# Fitting a nanobody to chromosomal protein MC1

This site on chromosomal protein MC1 posed a mixed chemical problem. Tryptophans and prolines offered nonpolar surface to bury, but beside them lay lysines, arginine, asparagine and backbone groups that need polar partners once water is displaced.

Target sequence: MSEKKYFVLMENGKDTSTVYHNKQPRQAALKAANKGHKDIRLRERGTDKVHVFTGQRNQVPKPASAPAWLKGDTVWKANVSKVGIERL

Starting nanobody: QVQLVESGGGLVQAGASLRLSCAASGSSAFGIGDLVGWYRQAPGKQRELVAAIGADDSDTNYADSVKGRFTISRDRAKNMVYLQMNSLKPEDTAVYYCNFDRLEGGRFVSSWGQGTQVTVSS

Folding the sequences together gives this model.
Amino acid sequence: MSEKKYFVLMENGKDTSTVYHNKQPRQAALKAANKGHKDIRLRERGTDKVHVFTGQRNQVPKPASAPAWLKGDTVWKANVSKVGIERL
Amino acid sequence: QVQLVESGGGLVQAGASLRLSCAASGSSAFGIGDLVGWYRQAPGKQRELVAAIGADDSDTNYADSVKGRFTISRDRAKNMVYLQMNSLKPEDTAVYYCNFDRLEGGRFVSSWGQGTQVTVSS
């Protein structure tokens, strides 16, 4: 089992103040996609390794647990696709 | 875990206005697909939906009893949900609860505030 790592969200080639604490970079990327980020670059803190993902939202079937007021057959869920790794 | 804290309740005369605020805190407050709402519960009654916002901030839903008088809004940058309550009536007297639903592991998980009392005297 891998230990959790700190992933710093980058914008325009620079670190932002947003840091995710997760075992895998895909987990951090999903958090970024859930905030609406589409170009997701995550630097492992203390390294020059940058994980690159694209983020998007998809409709999925509405689960039975949805609140009663929510209309429609689908709900939105964030998704990510791995692009690769870049070194700074 | 999302934590919710309501404020802005109080005692007012019929016809007055109040603005309720709900502060959401915790990591990843307000993301894609997160649902927010205001519910209320009067003594001896079941909790009922007042107003809600779907995943898109323009997707609003209101109880018939408050349409035209109440407006729900969300500030994603400040992690706030608001309920502007105009033309208040004695029937609006209730504890108002902020609600947050997030899709986790294929099901929605609800978070609730502790509530704020609104009392409207005639």

All structures and binding changes here were computed, not measured. Numbering is sequential along each chain and follows no antibody scheme.

Initially, the binder's CDR1 hydrogen-bonded to target Asn34 and Lys35, its framework and CDR2 gathered around target Trp69, and CDR3 lay along the target's Pro63–Pro67 loop. In each round, a script mutated the best design so far, the incumbent.

## 1. S28N + F30L

Consider S28N + F30L in CDR1, where Ser28 grazed target Lys31 and Phe30 grazed target Lys35. Predicted binding hardly changed, and the incumbent stayed. Asn28 packed against target Lys31 and hydrogen-bonded to target Asn34, while Leu30 remained peripheral. The new bond may only have repaid the cost of dehydrating two amides.

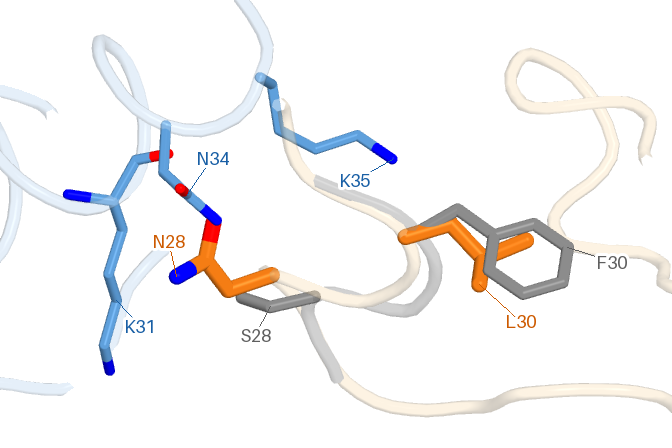
S28N + F30L near target Lys31, Asn34 and Lys35, with old side chains gray, new ones orange and target residues blue. Throughout, dashed lines are the polar contacts of just the one model drawn; a bond that most other predictions lack is treated as absent in the text.

## 2. D34S + A55R

Asp34 in CDR1 and Ala55 in CDR2 lightly touched target Asn34 and Trp76, respectively. Introducing D34S + A55R was predicted to lower binding sharply, and both were discarded. No reliable complex emerged. A long cation near target Arg57 and Lys77 may have been unwelcome, but the aspartate's loss could also have mattered.

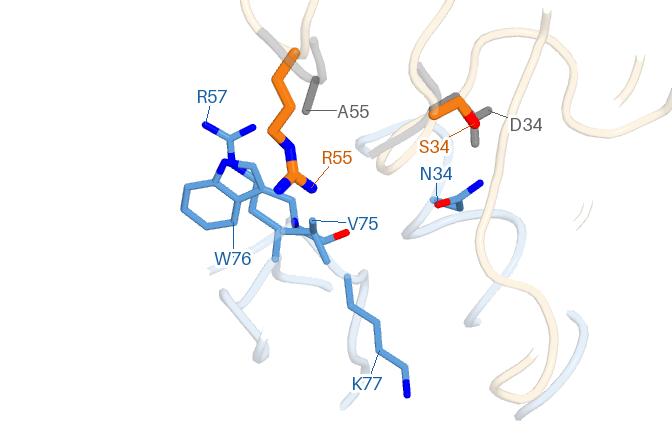
D34S + A55R superimposed on the earlier pose, with target Asn34, Arg57, Trp76 and Lys77.

## 3. G31D + I32V + F108I

In CDR1, Gly31 brushed target Asn34 and Lys35, and Ile32 packed against target Asn34, Gly36 and Arg57. CDR3's Phe108 covered the target's proline-rich loop and Val75. Versus the incumbent, this variant was predicted to bind far worse and was dropped. It could not be placed with confidence. Shrinking two packing residues plausibly cost buried surface, and replacing glycine may have strained CDR1.

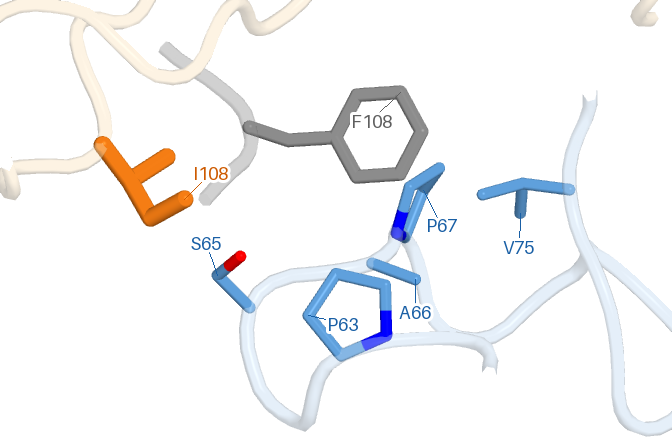
F108I overlaid on the earlier pose, beside target Pro63, Ser65, Ala66, Pro67 and Val75.

## 4. A52Y + N61L

Take A52Y + N61L, which replaced two CDR2 residues resting against target Trp69. The pair badly hurt predicted binding and was rejected. There was no trustworthy pose to inspect, although a tyrosine in an alanine's space could well have crowded the indole.

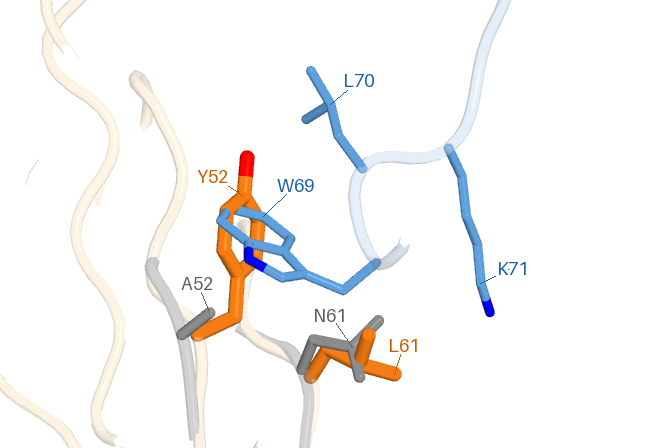
A52Y + N61L placed on the earlier pose, near target Trp69, Leu70 and Lys71.

## 5. G33T + R107I

Gly33 in CDR1 scarcely reached target Trp76, and Arg107 in CDR3 skimmed target Ser65. Introducing G33T + R107I raised predicted binding, making this the incumbent.

Thr33 hydrogen-bonded to target Asn34 and packed against the target strand at Trp76, Lys77 and Ala78. Binder Asp56 also gained a salt bridge to target Arg57. Threonine's hydroxyl and methyl suited this mixed surface and Ile107 stayed marginal, so Thr33 seemed the likelier contributor, though neither was tested alone.

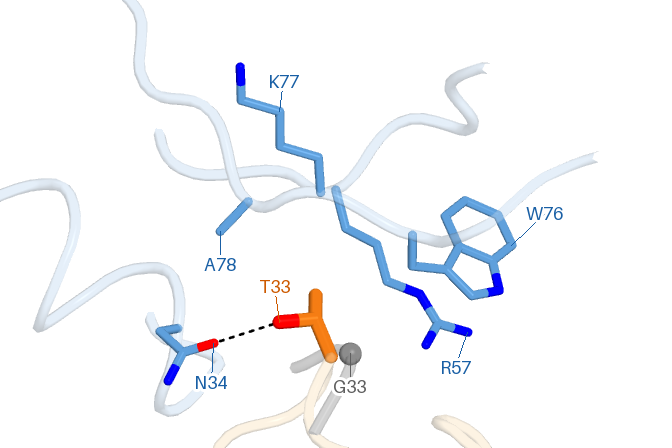
G33T among target Asn34, Arg57, Trp76, Lys77 and Ala78.

## 6. D101E + L103M + F108Y

Within CDR3, Asp101 grazed target Pro67, Leu103 leaned on target Lys77, and Phe108 lay along the target's proline-rich loop. Against the incumbent, the variant bound worse in the model and was set aside. Tyr108 kept the phenylalanine's contacts and Glu101 stayed marginal, but Met103 traded target Lys77 for Pro63 and Val75. Leaving the lysine's aliphatic stem, or partly burying a new hydroxyl, might explain the loss.

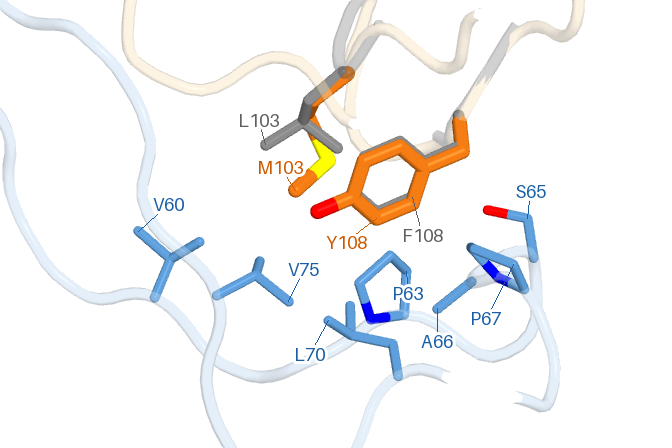
L103M + F108Y beside target Pro63, Ser65, Ala66, Pro67 and Val75.

## 7. I32L + A55P

Next came I32L + A55P. Binder Ile32 packed against target Asn34, Gly36 and Arg57, and binder Ala55 against target Trp76. The pair hurt predicted binding, so the incumbent stood. Leu32 preserved a backbone hydrogen bond with target Asn34 but now packed against Lys35 and Gly36, while Pro55 still met target Trp76. Moving the branch point at position 32 perhaps loosened the fit in this background.

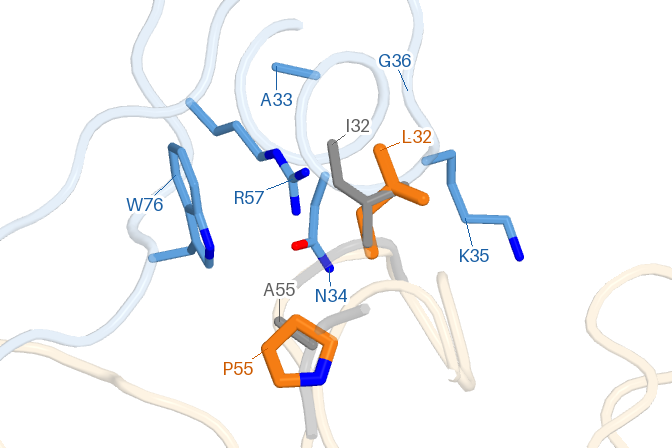
I32L + A55P with target Asn34, Lys35, Gly36, Arg57 and Trp76.

## 8. L35Y + G106A

Leu35 in CDR1 sat against target Pro67 and Trp69, while Gly106 in CDR3 brushed target Pro63 and Ser65. Introducing L35Y + G106A strengthened computed binding, and both were carried forward.

Tyr35 packed against target Trp69 and Leu70 and hydrogen-bonded to the backbone of Trp76, while Ala106 remained peripheral. Binder Arg76 and Asn79 gained hydrogen bonds to target Lys35, although binder Phe30 and Tyr39 lost their bonds to the target. The tyrosine probably helped by covering nonpolar surface while satisfying a backbone group, but the alanine's share was unresolved.

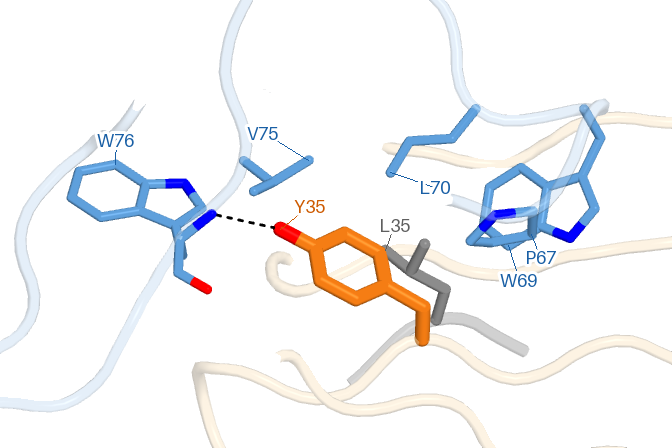
L35Y among target Pro67, Trp69, Leu70, Val75 and Trp76.

## 9. S28V + F30Y + D56P

Binder Ser28 rested on target Lys31, Phe30 grazed target Lys35, and CDR2's Asp56 paired with target Arg57. Versus the incumbent, predicted binding was far weaker, and the variant was dropped. Val28 added contact with target Tyr20 and Tyr30 stayed marginal. Target Arg57, however, lost both the salt bridge and a hydrogen bond with the backbone of binder Ile32, which probably outweighed the extra packing.

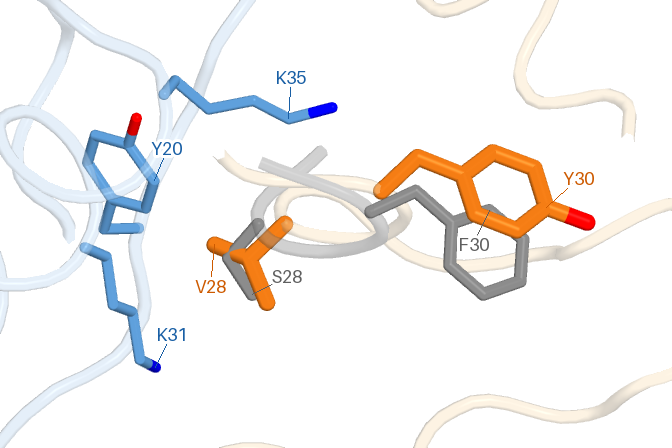
S28V + F30Y near target Tyr20, Lys31 and Lys35.

## 10. A55G + D101L

Consider A55G + D101L, where binder Ala55 had packed against target Trp76 and Asp101 against target Pro67. It greatly hurt predicted binding and was not kept. Leu101 reached target Pro67 and Trp69, but Gly55 left target Trp76, and binder Tyr35 no longer packed against target Trp69. The leucine's added surface apparently could not offset poorer packing at both tryptophans.

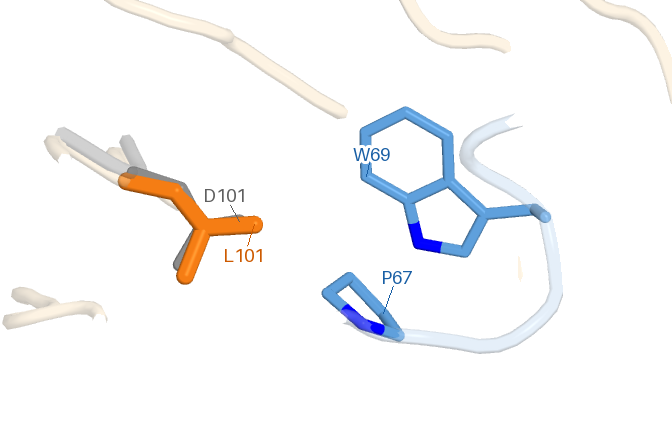
D101L beside target Pro67 and Trp69.

## 11. F30P + Y35F

Binder Phe30 only skimmed target Lys35, whereas Tyr35 engaged target Trp69, Leu70 and the Trp76 backbone. Introducing F30P + Y35F lowered predicted binding steeply, leaving the incumbent in place. Phe35 retained nonpolar packing but could not make the hydroxyl's bond. Pro30 gained a backbone hydrogen bond to target Lys35 as binder Ala29 and Arg76 lost theirs. Both the missing hydroxyl and a reshaped CDR1 were plausible causes.

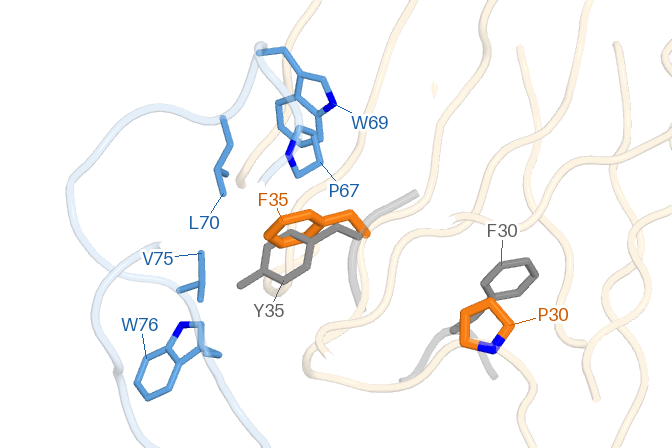
F30P + Y35F, shown with target Pro67, Trp69, Leu70 and Trp76.

## 12. S28G + Y35L

Binder Ser28 lay against target Lys31, and Tyr35 bridged the target's Trp69 loop and Trp76 backbone. Compared with the incumbent, S28G + Y35L was predicted to bind worse and was rejected. Leu35 returned to target Pro67 and Trp69 without the backbone bond, and Gly28 left target Lys31. Binder Tyr39 recovered its hydrogen bond to target Trp69, seemingly too little compensation.

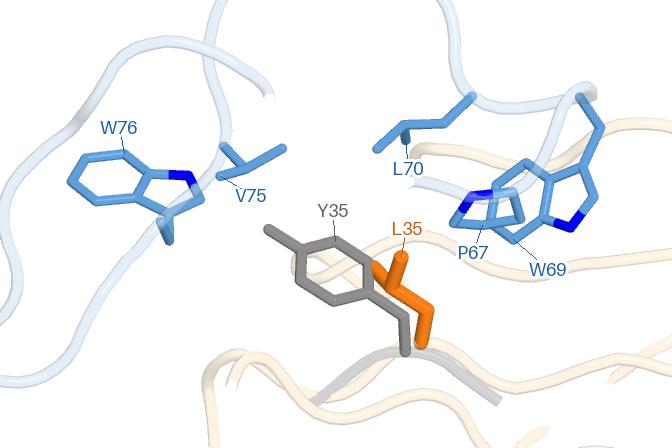
Y35L among target Pro67, Trp69, Leu70, Val75 and Trp76.

## 13. S27T + G54A + D56L

Now take S27T + G54A + D56L. Binder Ser27 brushed target Thr18, Tyr20 and Lys35, Gly54 grazed target Trp69, and Asp56 paired with target Arg57. The set hurt modelled binding and was discarded. Thr27 and Ala54 made no lasting contact, and Leu56 only skimmed target Asn34 and Lys35. As in round 9, target Arg57 lost its salt bridge and its bond to binder Ile32, the likeliest cost.

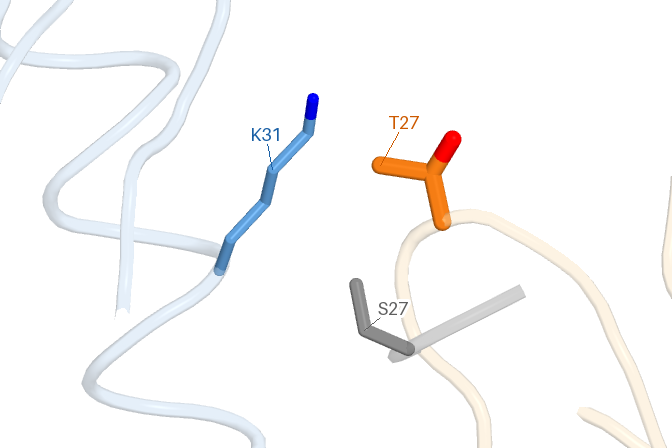
S27T near target Lys31, with the old binder superimposed on the new pose.

## 14. Y35F + L103R + G105D

Binder Tyr35 bonded to the target's Trp76 backbone, while Leu103 and Gly105 held target Lys77 through packing and a backbone hydrogen bond, respectively. Introducing these mutations cut predicted binding severely, and none was retained. The pose was too uncertain to interpret. Besides the missing hydroxyl, an arginine beside a lysine and the loss of a flexible glycine were reasonable suspects.

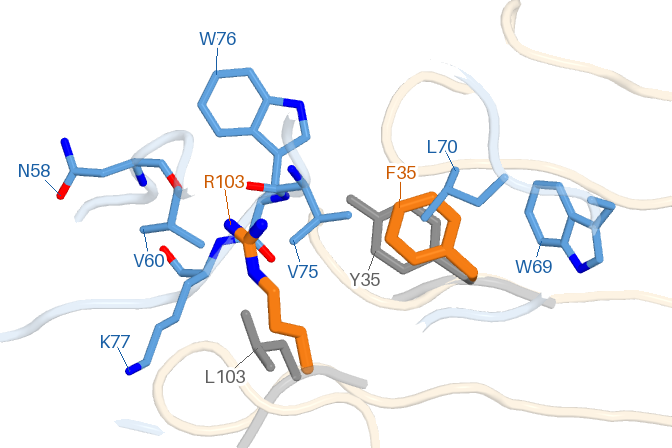
Y35F + L103R overlaid on the earlier pose, with target Trp69, Leu70, Trp76 and Lys77.

## 15. I32L + A55P + T60I

Binder Ile32 contacted target Asn34, Gly36 and Arg57, Ala55 rested on target Trp76, and CDR2's Thr60 had no persistent partner on MC1. Versus the incumbent, this variant was predicted to bind better and replaced it.

Leu32 packed against target Asn34 and Gly36, with backbone bonds to Asn34 and Arg57. Binder Thr33 and Asp34 gained hydrogen bonds to target Asn34, and Tyr35 reached target Val75. Pro55 made only glancing contact, and Ile60 no steady contact. Since I32L + A55P had lost in round 7, the difference presumably came from T60I, the intervening L35Y + G106A, or both. The contacts did not settle which.

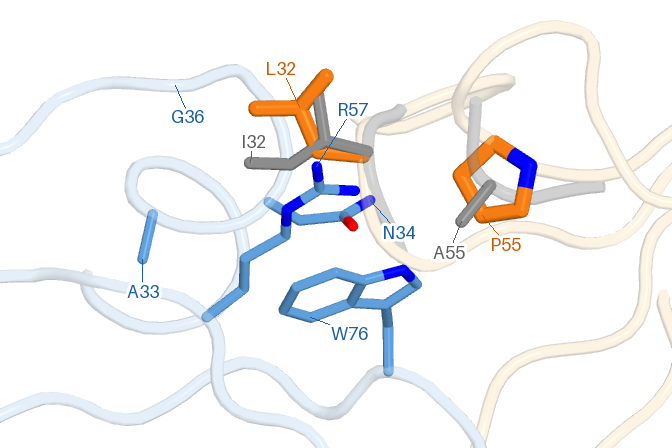
I32L + A55P with target Ala33, Asn34, Gly36, Arg57 and Trp76.

## 16. T33K + Y35F

Consider T33K + Y35F. Binder Thr33 nestled between target Asn34, Arg57 and the Trp76–Ala78 strand, and Tyr35 bonded to that strand's backbone. The pair badly hurt predicted binding and was dropped. No dependable pose remained. Lysine was probably too long and too positive for the threonine's niche, though the tyrosine hydroxyl was lost as well.

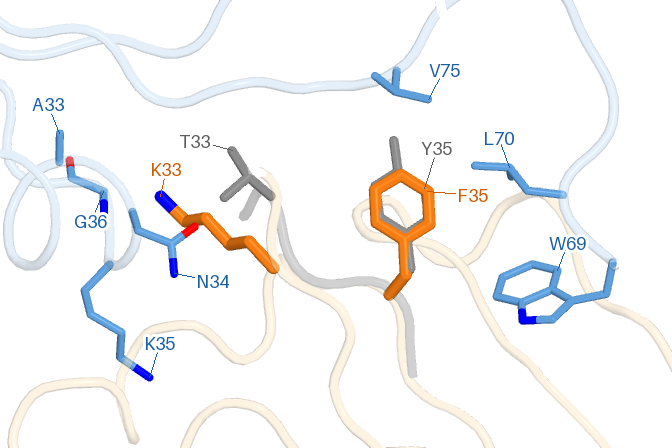
T33K + Y35F placed on the earlier pose, near target Asn34, Lys35, Trp69, Leu70 and Val75.

## What MC1 asked of a binder

The best design came from round 15 and was predicted to bind far better than the start, with a confidently modelled interface. It carried I32L + G33T + L35Y + A55P + T60I + G106A + R107I.

Final nanobody: QVQLVESGGGLVQAGASLRLSCAASGSSAFGLTDYVGWYRQAPGKQRELVAAIGPDDSDINYADSVKGRFTISRDRAKNMVYLQMNSLKPEDTAVYYCNFDRLEGAIFVSSWGQGTQVTVSS

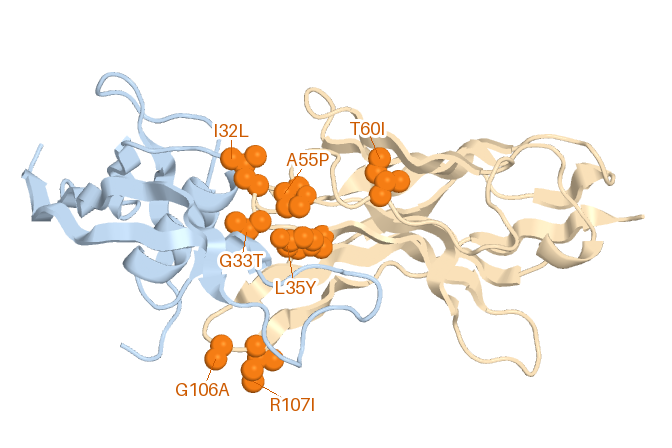
The whole final complex, with the target pale blue, the binder pale orange and side chains that differ from the start as orange spheres.

The predictions favored a CDR1 that combined packing with hydrogen bonding: an aliphatic residue at 32 with its backbone bonded to target Asn34, a compact threonine at 33, and a tyrosine at 35 linking target Trp69 and Leu70 to the Trp76 backbone. The favored designs also kept Leu49 and a small Ala52 against target Trp69, an acidic Asp56 opposite target Arg57, Leu103 and Gly105 at target Lys77, and an aromatic Phe108 along the proline-rich loop.

Because mutations always came in groups, these preferences remained inferences, and the effect of I32L + A55P appeared to depend on context. The predictions disfavored variants that added cations at binder positions 33, 55 or 103, put bulk at 52, trimmed packing side chains, or removed the carboxylate at 56 or the hydroxyl at 35.